A minibinder against thymidylate kinase from Acetobacteraceae

The starting design is a helical minibinder of 63 residues that lies against a thymidylate kinase from Acetobacteraceae, touching it through its first, second and fourth helices and both chain ends. All structures and effects described here come from a predictive model rather than from measurement, and real binding may differ.

Target sequence: MSVAGKSPGAFITFEGGEGAGKSTQLRAVAPRLEALGYEVVATREPGGSPGAEALRELLLFGKHDLSARAEIMTHFAARCDHVDQVIRPAMEAGKIVLCDRFFDSTMAYQGYGRGEGDPALIGMIRSLINLVDLKPDLTVLFEVGLDTGHRRITARAADLSGQDAPLDRYESADRAFHARLAAGFREIADAEPERFVRISSESEDAPAITDRVVNLLKTFLEKR

Starting binder sequence: MNFTKAERGRILLERGIERLKKSGNYASFAELIRRFQRAKTDEDYAALADDEDFDEFIYDVFQ

Folding the sequences together gives this model.
Amino acid sequence: MSVAGKSPGAFITFEGGEGAGKSTQLRAVAPRLEALGYEVVATREPGGSPGAEALRELLLFGKHDLSARAEIMTHFAARCDHVDQVIRPAMEAGKIVLCDRFFDSTMAYQGYGRGEGDPALIGMIRSLINLVDLKPDLTVLFEVGLDTGHRRITARAADLSGQDAPLDRYESADRAFHARLAAGFREIADAEPERFVRISSESEDAPAITDRVVNLLKTFLEKR
Amino acid sequence: MNFTKAERGRILLERGIERLKKSGNYASFAELIRRFQRAKTDEDYAALADDEDFDEFIYDVFQ
């Protein structure tokens, strides 16, 4: 006779801006957890379920400009379907869900980034977060310093600048957007320090970061 | 909304570039955008739609 019961699943999100290595690390971490014996579901947003993909298609190919509020609500509709159809069932089956972006990305990008910190948009997103009725057990936030991240993006663009792209006129707007985005993720993480683990990608190469993330996830999962 | 791979590449890069002009996030995807500016055929657009950088573009730009 077994005391039948799967270990509880876990929901782990990977967050961060461009140049932080987030998606690369998720792809490297997933098979490492599987080698340790965990059953892993790797997914990402927007999308992740057939319904969420259909709503993403609307955002991608719809012929009408949506208001900021409508766009945010559409993201959350897709997120609810992703949770209901994929994430929660996988957790209930005892699986480890690794999700590339979740509602912290919407707060950072739409709230702090494009919304420029408008309190009305931030308040709306916070209310929608509550309605999702699922919070990540742990969020791994990949950070790069503002100057370093901007230099990586600008240096890559400069390598291409002699090839047609008029990149100089976008440089200050890129810098401002990335600053708001980075500050937004810091605000989000500071408000929930027990949920977040912050990883700096400036001080280590990608394999070393992968080892560190695997070890912190292993420790987190064993302590549950 | 059923689009060919070439149509997906062309349409999404066109729309994503317009979105980046408003957000100021253009430099992150400059290489992909340059390849798009040079694209001429359905094979060119389909190859872009298969690119790993295109997939990242879609997921980051349409946040």

The binder's Met1, Phe3, Arg8, Ile11, Leu12 and Arg15 gather around the target's Phe61, while Leu12, Ile58 and Phe62 cover the neighboring target residue Leu60. In the second helix, Tyr26 rests against the target's Leu167 and Tyr170. Toward the C terminus, Tyr59 lies along the target's Arg44, Glu45, Pro46 and Arg56, and Asp60 and Gln63 reach the target's Arg101. This design is the first lead. Each mutant is made from the current lead and compared with it, and substitutions always refer to the binder.

With L12I/E52Q/Q63E, predicted affinity decreases, and the mutant is dropped. The model cannot place it reliably, so only the old contacts offer clues. Leu12 covers the target's Leu60 and Phe61, which a β-branched isoleucine may fit less well. Gln63 hydrogen bonds to the backbone of the target's Glu45, and glutamate lacks its amide donor. Glu52 has no lasting partner.

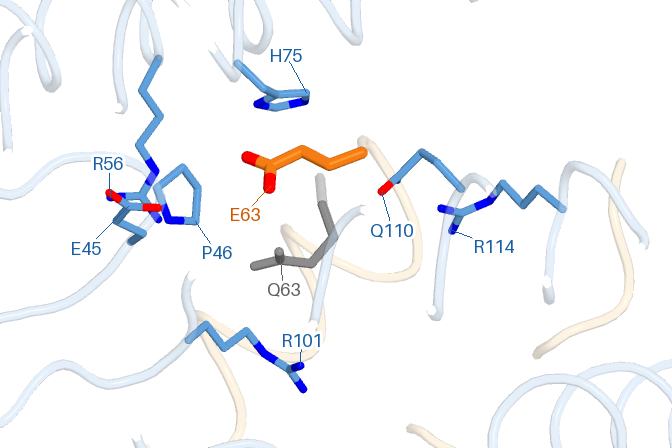
The Q63E site with target residues including Glu45, Arg101 and Arg114; in the close-ups, the old side chain is gray, the new one orange and the target's residues blue. Throughout, dashed lines are the polar contacts of just the one model drawn; a bond that most other predictions lack is treated as absent in the text.

R8P/G24A is expected to hurt, leaves the binding mode uncertain and is set aside. Arg8 forms a salt bridge with the target's Glu57 and leans on Phe61. Proline cannot supply that charge and tends to disrupt helices. Gly24, in a loop grazing the target's Asp174, may also need a backbone conformation that alanine disfavors.

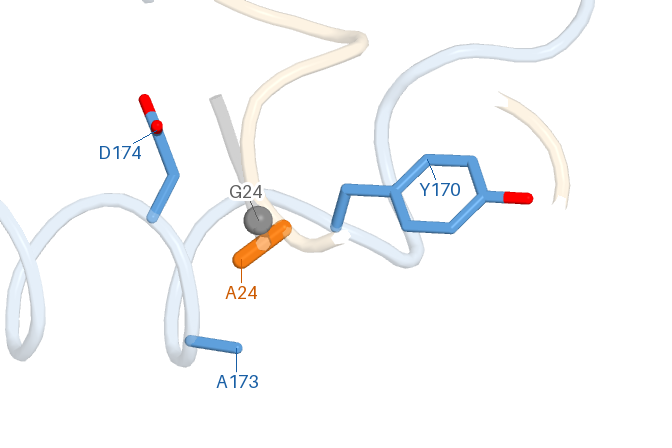
G24A with the target's Tyr170, Ala173 and Asp174.

E31I/R38E/E52N/E56I leaves predicted affinity essentially unchanged, so the lead stays. Ile31 touches the target's Leu160 just as the glutamate does. Arg38's salt bridge to the target's Asp164 and Glu56's hydrogen bond to the target's Ser23 both disappear, and position 52 still has no partner. These polar contacts seem dispensable here, unless another substitution offsets their loss.

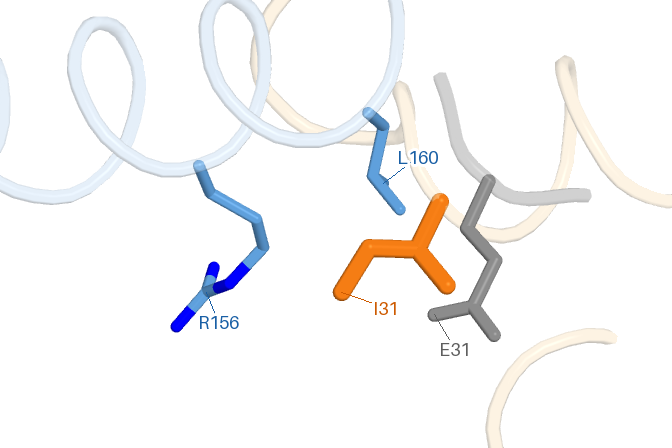
E31I beside the target's Arg156 and Leu160.

For N25R/R35K/R38K/A49M, predicted affinity rises, and this mutant becomes the current lead. Asn25 touches the target's Glu18, whereas Arg25 lies against the target's Phe177, an aromatic surface well suited to a long cationic side chain. Positions 35 and 49 stay clear of the target, and Lys38 gives up the bridge to Asp164. The binder also shifts: Ser28 gains a hydrogen bond to the target's Asp174 and Glu56 pairs with the target's Lys22 and Arg101, while Lys21, Glu31 and Asp55 lose their contacts. Arg25 is a plausible contributor, but its effect is not isolated.

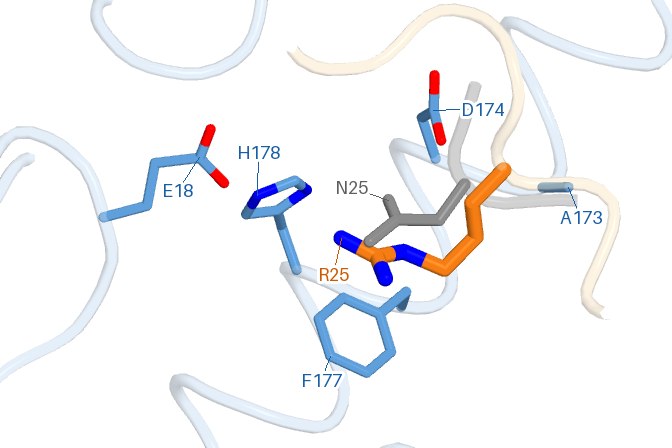
N25R with the target's Glu18, Asp174, Phe177 and His178, the old binder superimposed on the new pose.

Predicted affinity falls sharply with R8W/Y26N/Y59H, which is discarded with no dependable model of its complex. In the lead, Tyr26 contacts the target's Leu160 and Tyr170, and Tyr59 contacts the target's Pro46, Arg101, Ser105 and Tyr109. Smaller, polar replacements probably cover these surfaces poorly, and tryptophan cannot reproduce Arg8's pairing with the target's Glu57.

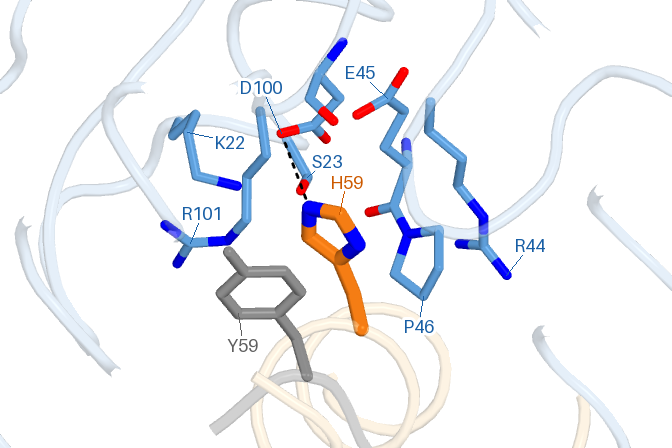
Y59H among target residues including Arg44, Glu45, Pro46 and Arg101.

Y26F/D60N lowers predicted affinity and is not kept. Without the hydroxyl, the ring at position 26 leaves the target's Tyr170 and sits against Ala157 and Leu160. Asn60 removes the like-charge encounter between Asp60 and the target's Glu18 and hydrogen bonds to the target's Arg101, but no longer touches Tyr109. The binder's Glu56 also loses its bridge to the target's Lys22. The lost contacts apparently outweigh the relief of repulsion.

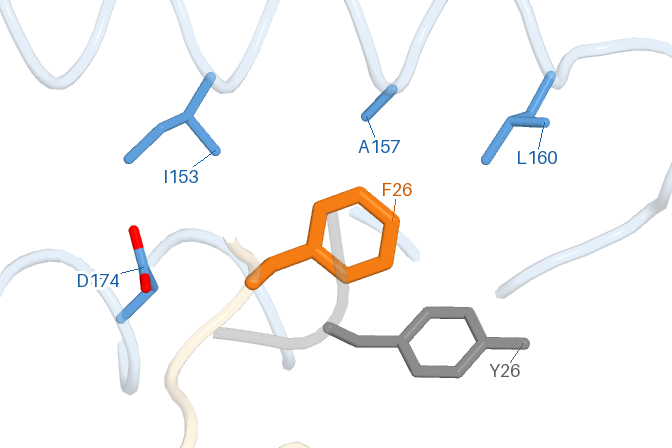
Y26F near the target's Ile153, Ala157 and Leu160, with the old binder overlaid on the new pose.

R34E/Y45L brings a large increase in predicted affinity and takes over as the current lead. Direct contacts at these positions do not explain it: Arg34 merely grazes the target's Leu160, Glu34 grazes Thr154, and neither residue at position 45 engages the target. The binder does settle differently, bringing Lys21 onto the target's Tyr170, Arg25 onto Tyr109 and Ala27 onto Glu171. Meanwhile its Glu56 parts from the target's Lys22 and Arg101, and Tyr59 also leaves Arg101. The benefit may come from this reseating.

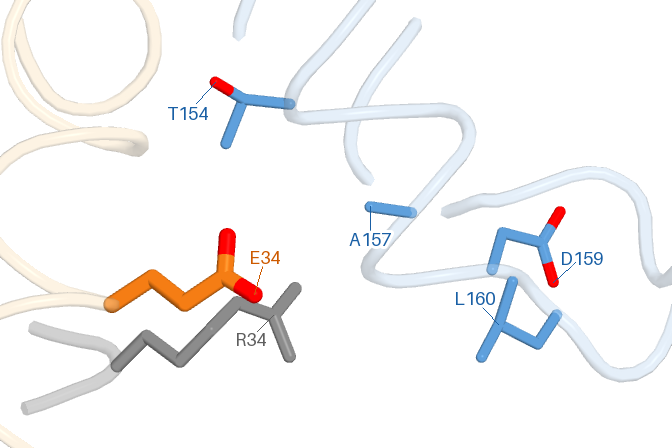
R34E with the target's Thr154, Ala157, Asp159 and Leu160.

I11K/R15Y/R25N/F29P is expected to hurt badly and is rejected, its position on the target unresolved. In the lead, Arg25 pairs with the target's Glu18 and lies against Tyr109, Phe177 and His178, a span that asparagine is too short to cover. The mutant also replaces Ile11 with a charge beside the target's Phe61, removes the arginine that bonds to the backbone of the target's Leu60 and Gly62, and puts proline in the second helix where Phe29 meets the target's Glu18. Any of these could contribute.

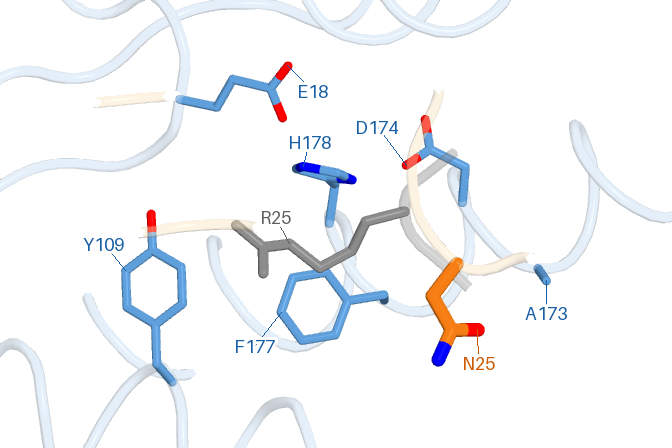
R25N with the target's Glu18, Tyr109, Phe177 and His178.

The single substitution R15N increases predicted affinity and is carried forward. The shorter amide keeps the hydrogen bond to the backbone of the target's Leu60 but loses the one to Gly62. Elsewhere, the binder's Glu31 gains a salt bridge with the target's Arg156. Since the local contacts shrink, the advantage may be indirect.

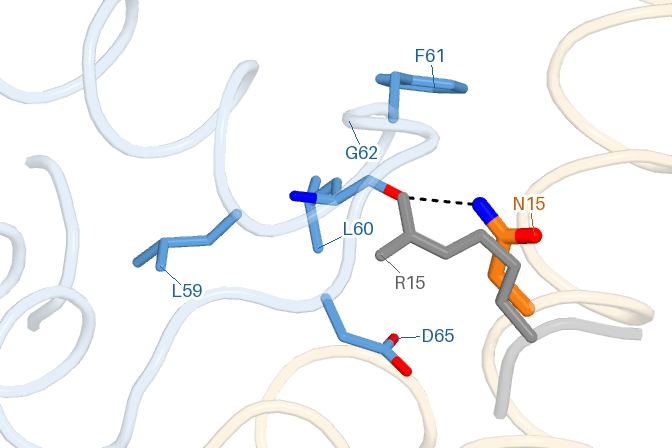
R15N beside the target's Leu60, Phe61, Gly62 and Asp65.

With L12M/S23F/R25T/I58W, predicted affinity drops steeply, and the lead is retained. Met12 keeps the contacts with the target's Leu60 and Phe61, Phe23 touches the target's Arg114 as the serine does, and Trp58 adds the target's Arg56 to its contact with Leu60. Thr25, however, keeps only Phe177, losing the target's Glu18 and Tyr109. The binder's Phe62 gains a backbone hydrogen bond to the target's His75, while Tyr59 loses its bond to the Pro46 backbone. Losing Arg25 is a likely cause, though the added bulk may matter too.

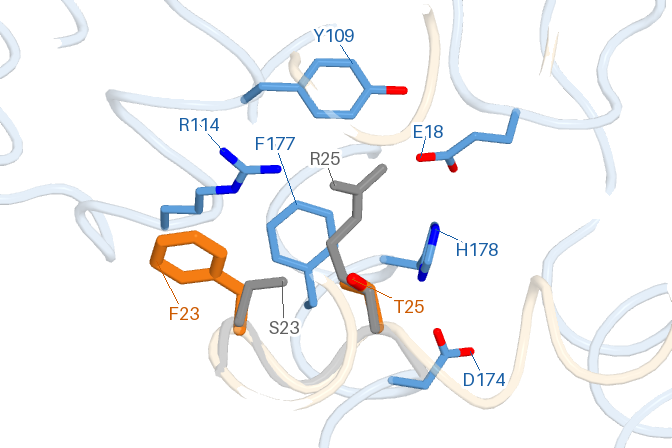
R25T and S23F with target residues including Glu18, Tyr109, Arg114 and Phe177.

M1F/I11K/R25I/Y59G causes a large decrease in predicted affinity and is abandoned. Phe1 and Lys11 still touch the target's Phe61, and Phe1 also reaches Glu57. Ile25 retains Phe177 but loses the target's Glu18 and Tyr109. Gly59 only brushes the target's Arg56, giving up the tyrosine's hydrogen bonds and its broad contact with Arg44, Glu45 and Pro46. The binder's Gly24 also loses a backbone bond to the target's Asp174. New salt bridges from Glu52 and Asp53 to the target's Arg27 do not appear to compensate.

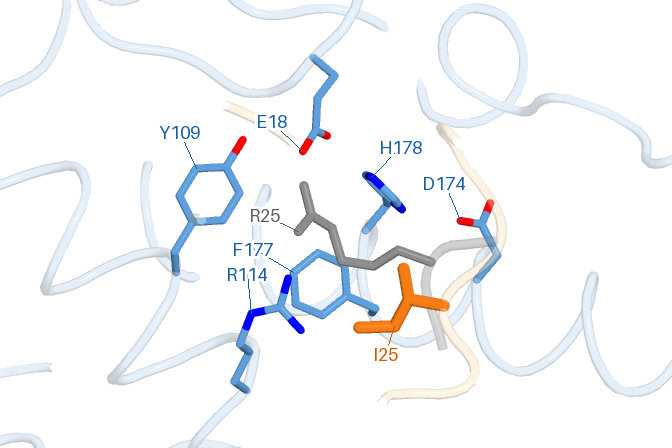
R25I with the target's Glu18, Tyr109, Phe177 and His178.

E18R alone makes no appreciable difference to predicted affinity and is not adopted. Neither side chain at this position in the binder's first helix has a steady partner on the target, which probably explains why a charge reversal is tolerated.

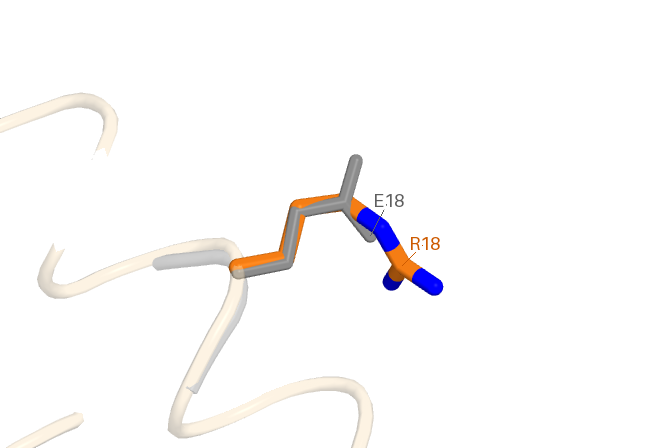
E18R, with no target residue near enough to be drawn.

Predicted affinity rises with N15R/E18R/D55E, which becomes the current lead. The restored Arg15 bonds to the backbone of the target's Leu60, Phe61 and Gly62 and lies against Phe61, while Arg18 again touches nothing. Glu55 gives up the aspartate's salt bridge to the target's Arg44, and the binder's Glu56 takes it over. Gln63 gains a backbone bond to the target's Arg114, whereas Tyr59 loses its hydrogen bonds and the binder's Lys22 parts from the target's Asp65. Because E18R alone is neutral and R15N is favorable in the earlier background, the gain may depend on D55E or on the combination.

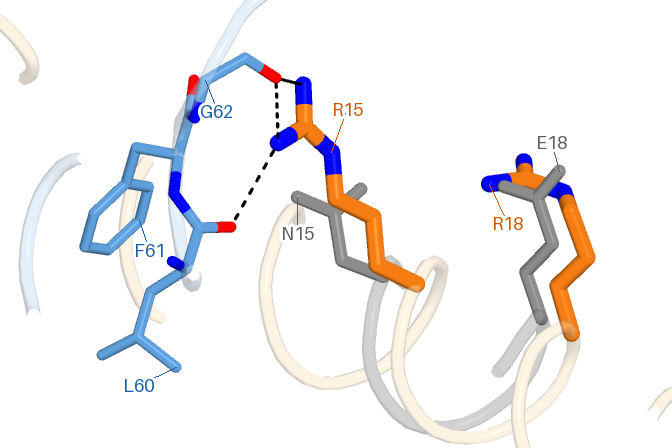
N15R and E18R with the target's Leu60, Phe61 and Gly62.

Predicted affinity holds about level with R19L/A27R/E56D, and the lead stands. Leu19 loses a salt bridge to the target's Glu71 but also ends a like-charge approach to Arg114. The binder's new Arg27 extends beyond the alanine's contacts to the target's Ile153, Arg156 and Ala157, bonding to the Ile153 backbone. Asp56 keeps the bridges to the target's Arg27 and Arg44 but loses the bond to the target's Ser23. Gains and losses may simply cancel.

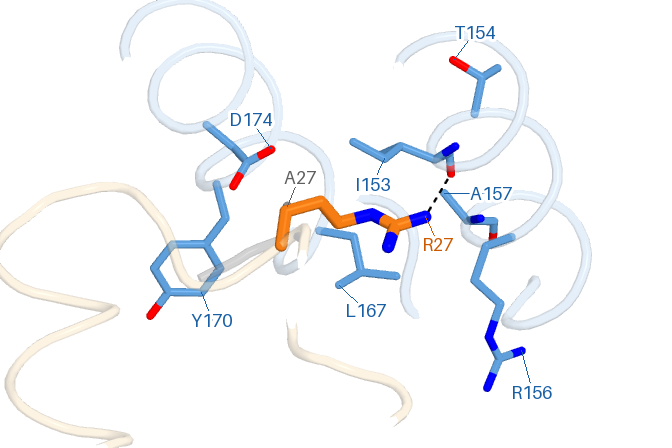
A27R among target residues including Ile153, Arg156, Ala157 and Tyr170.

M1F/Y26R/Y59R/Q63N is expected to hurt severely, yields no trustworthy complex and is not pursued. In the lead, Met1 touches the target's Phe61 and Gly62, and Tyr26 its Leu167 and Tyr170, a largely nonpolar surface less suited to arginine. Arg59 would bring positive charge toward the target's Arg44 and Arg56, and Asn63 may be too short to reach the target's Arg101 and Tyr109 as glutamine does.

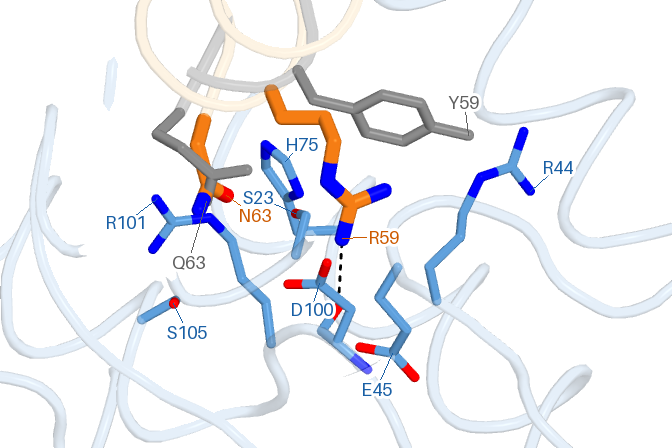
Y59R and Q63N with target residues including Arg44, Glu45, His75 and Arg101.

The best design overall is the lead produced by N15R/E18R/D55E. It differs from the start by E18R/N25R/R34E/R35K/R38K/Y45L/A49M/D55E, has much higher predicted affinity and forms a confidently modelled interface, in which Glu34 pairs with the target's Arg156.

Final binder sequence: MNFTKAERGRILLERGIRRLKKSGRYASFAELIEKFQKAKTDEDLAALMDDEDFEEFIYDVFQ

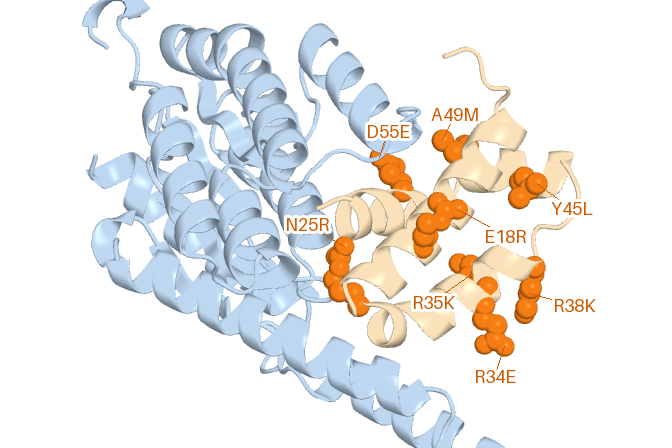
The whole final complex, with the target pale blue, the binder pale orange and the side chains that differ from the start as orange spheres.

For this target, the predictions favor nonpolar cover for its Leu60 and Phe61, supplied by the binder's Met1, Phe3, Ile11, Leu12, Ile58 and Phe62, with Arg8 alongside to pair with the target's Glu57. Position 15 suits a hydrogen bond donor for the adjacent target backbone, either arginine or asparagine depending on context. Position 25 favors arginine, which spans the target's Glu18 and Phe177. Tyrosine is preferred at 26, against the target's Tyr170, and at 59, along its Arg44 to Pro46 stretch. Acidic residues at 56 and 60 complement the target's Arg27, Arg44 and Arg101, although the one at 56 seems replaceable, and glutamine fits at 63. Position 18 tolerates either charge.

The predictions argue against shortening the side chain at 25, replacing either interface tyrosine, placing lysine at 11 or putting proline into the contacting helices. These warnings all rest on combined substitutions, so they are firmest at positions 25, 26 and 59, where several different replacements accompany a fall in predicted affinity.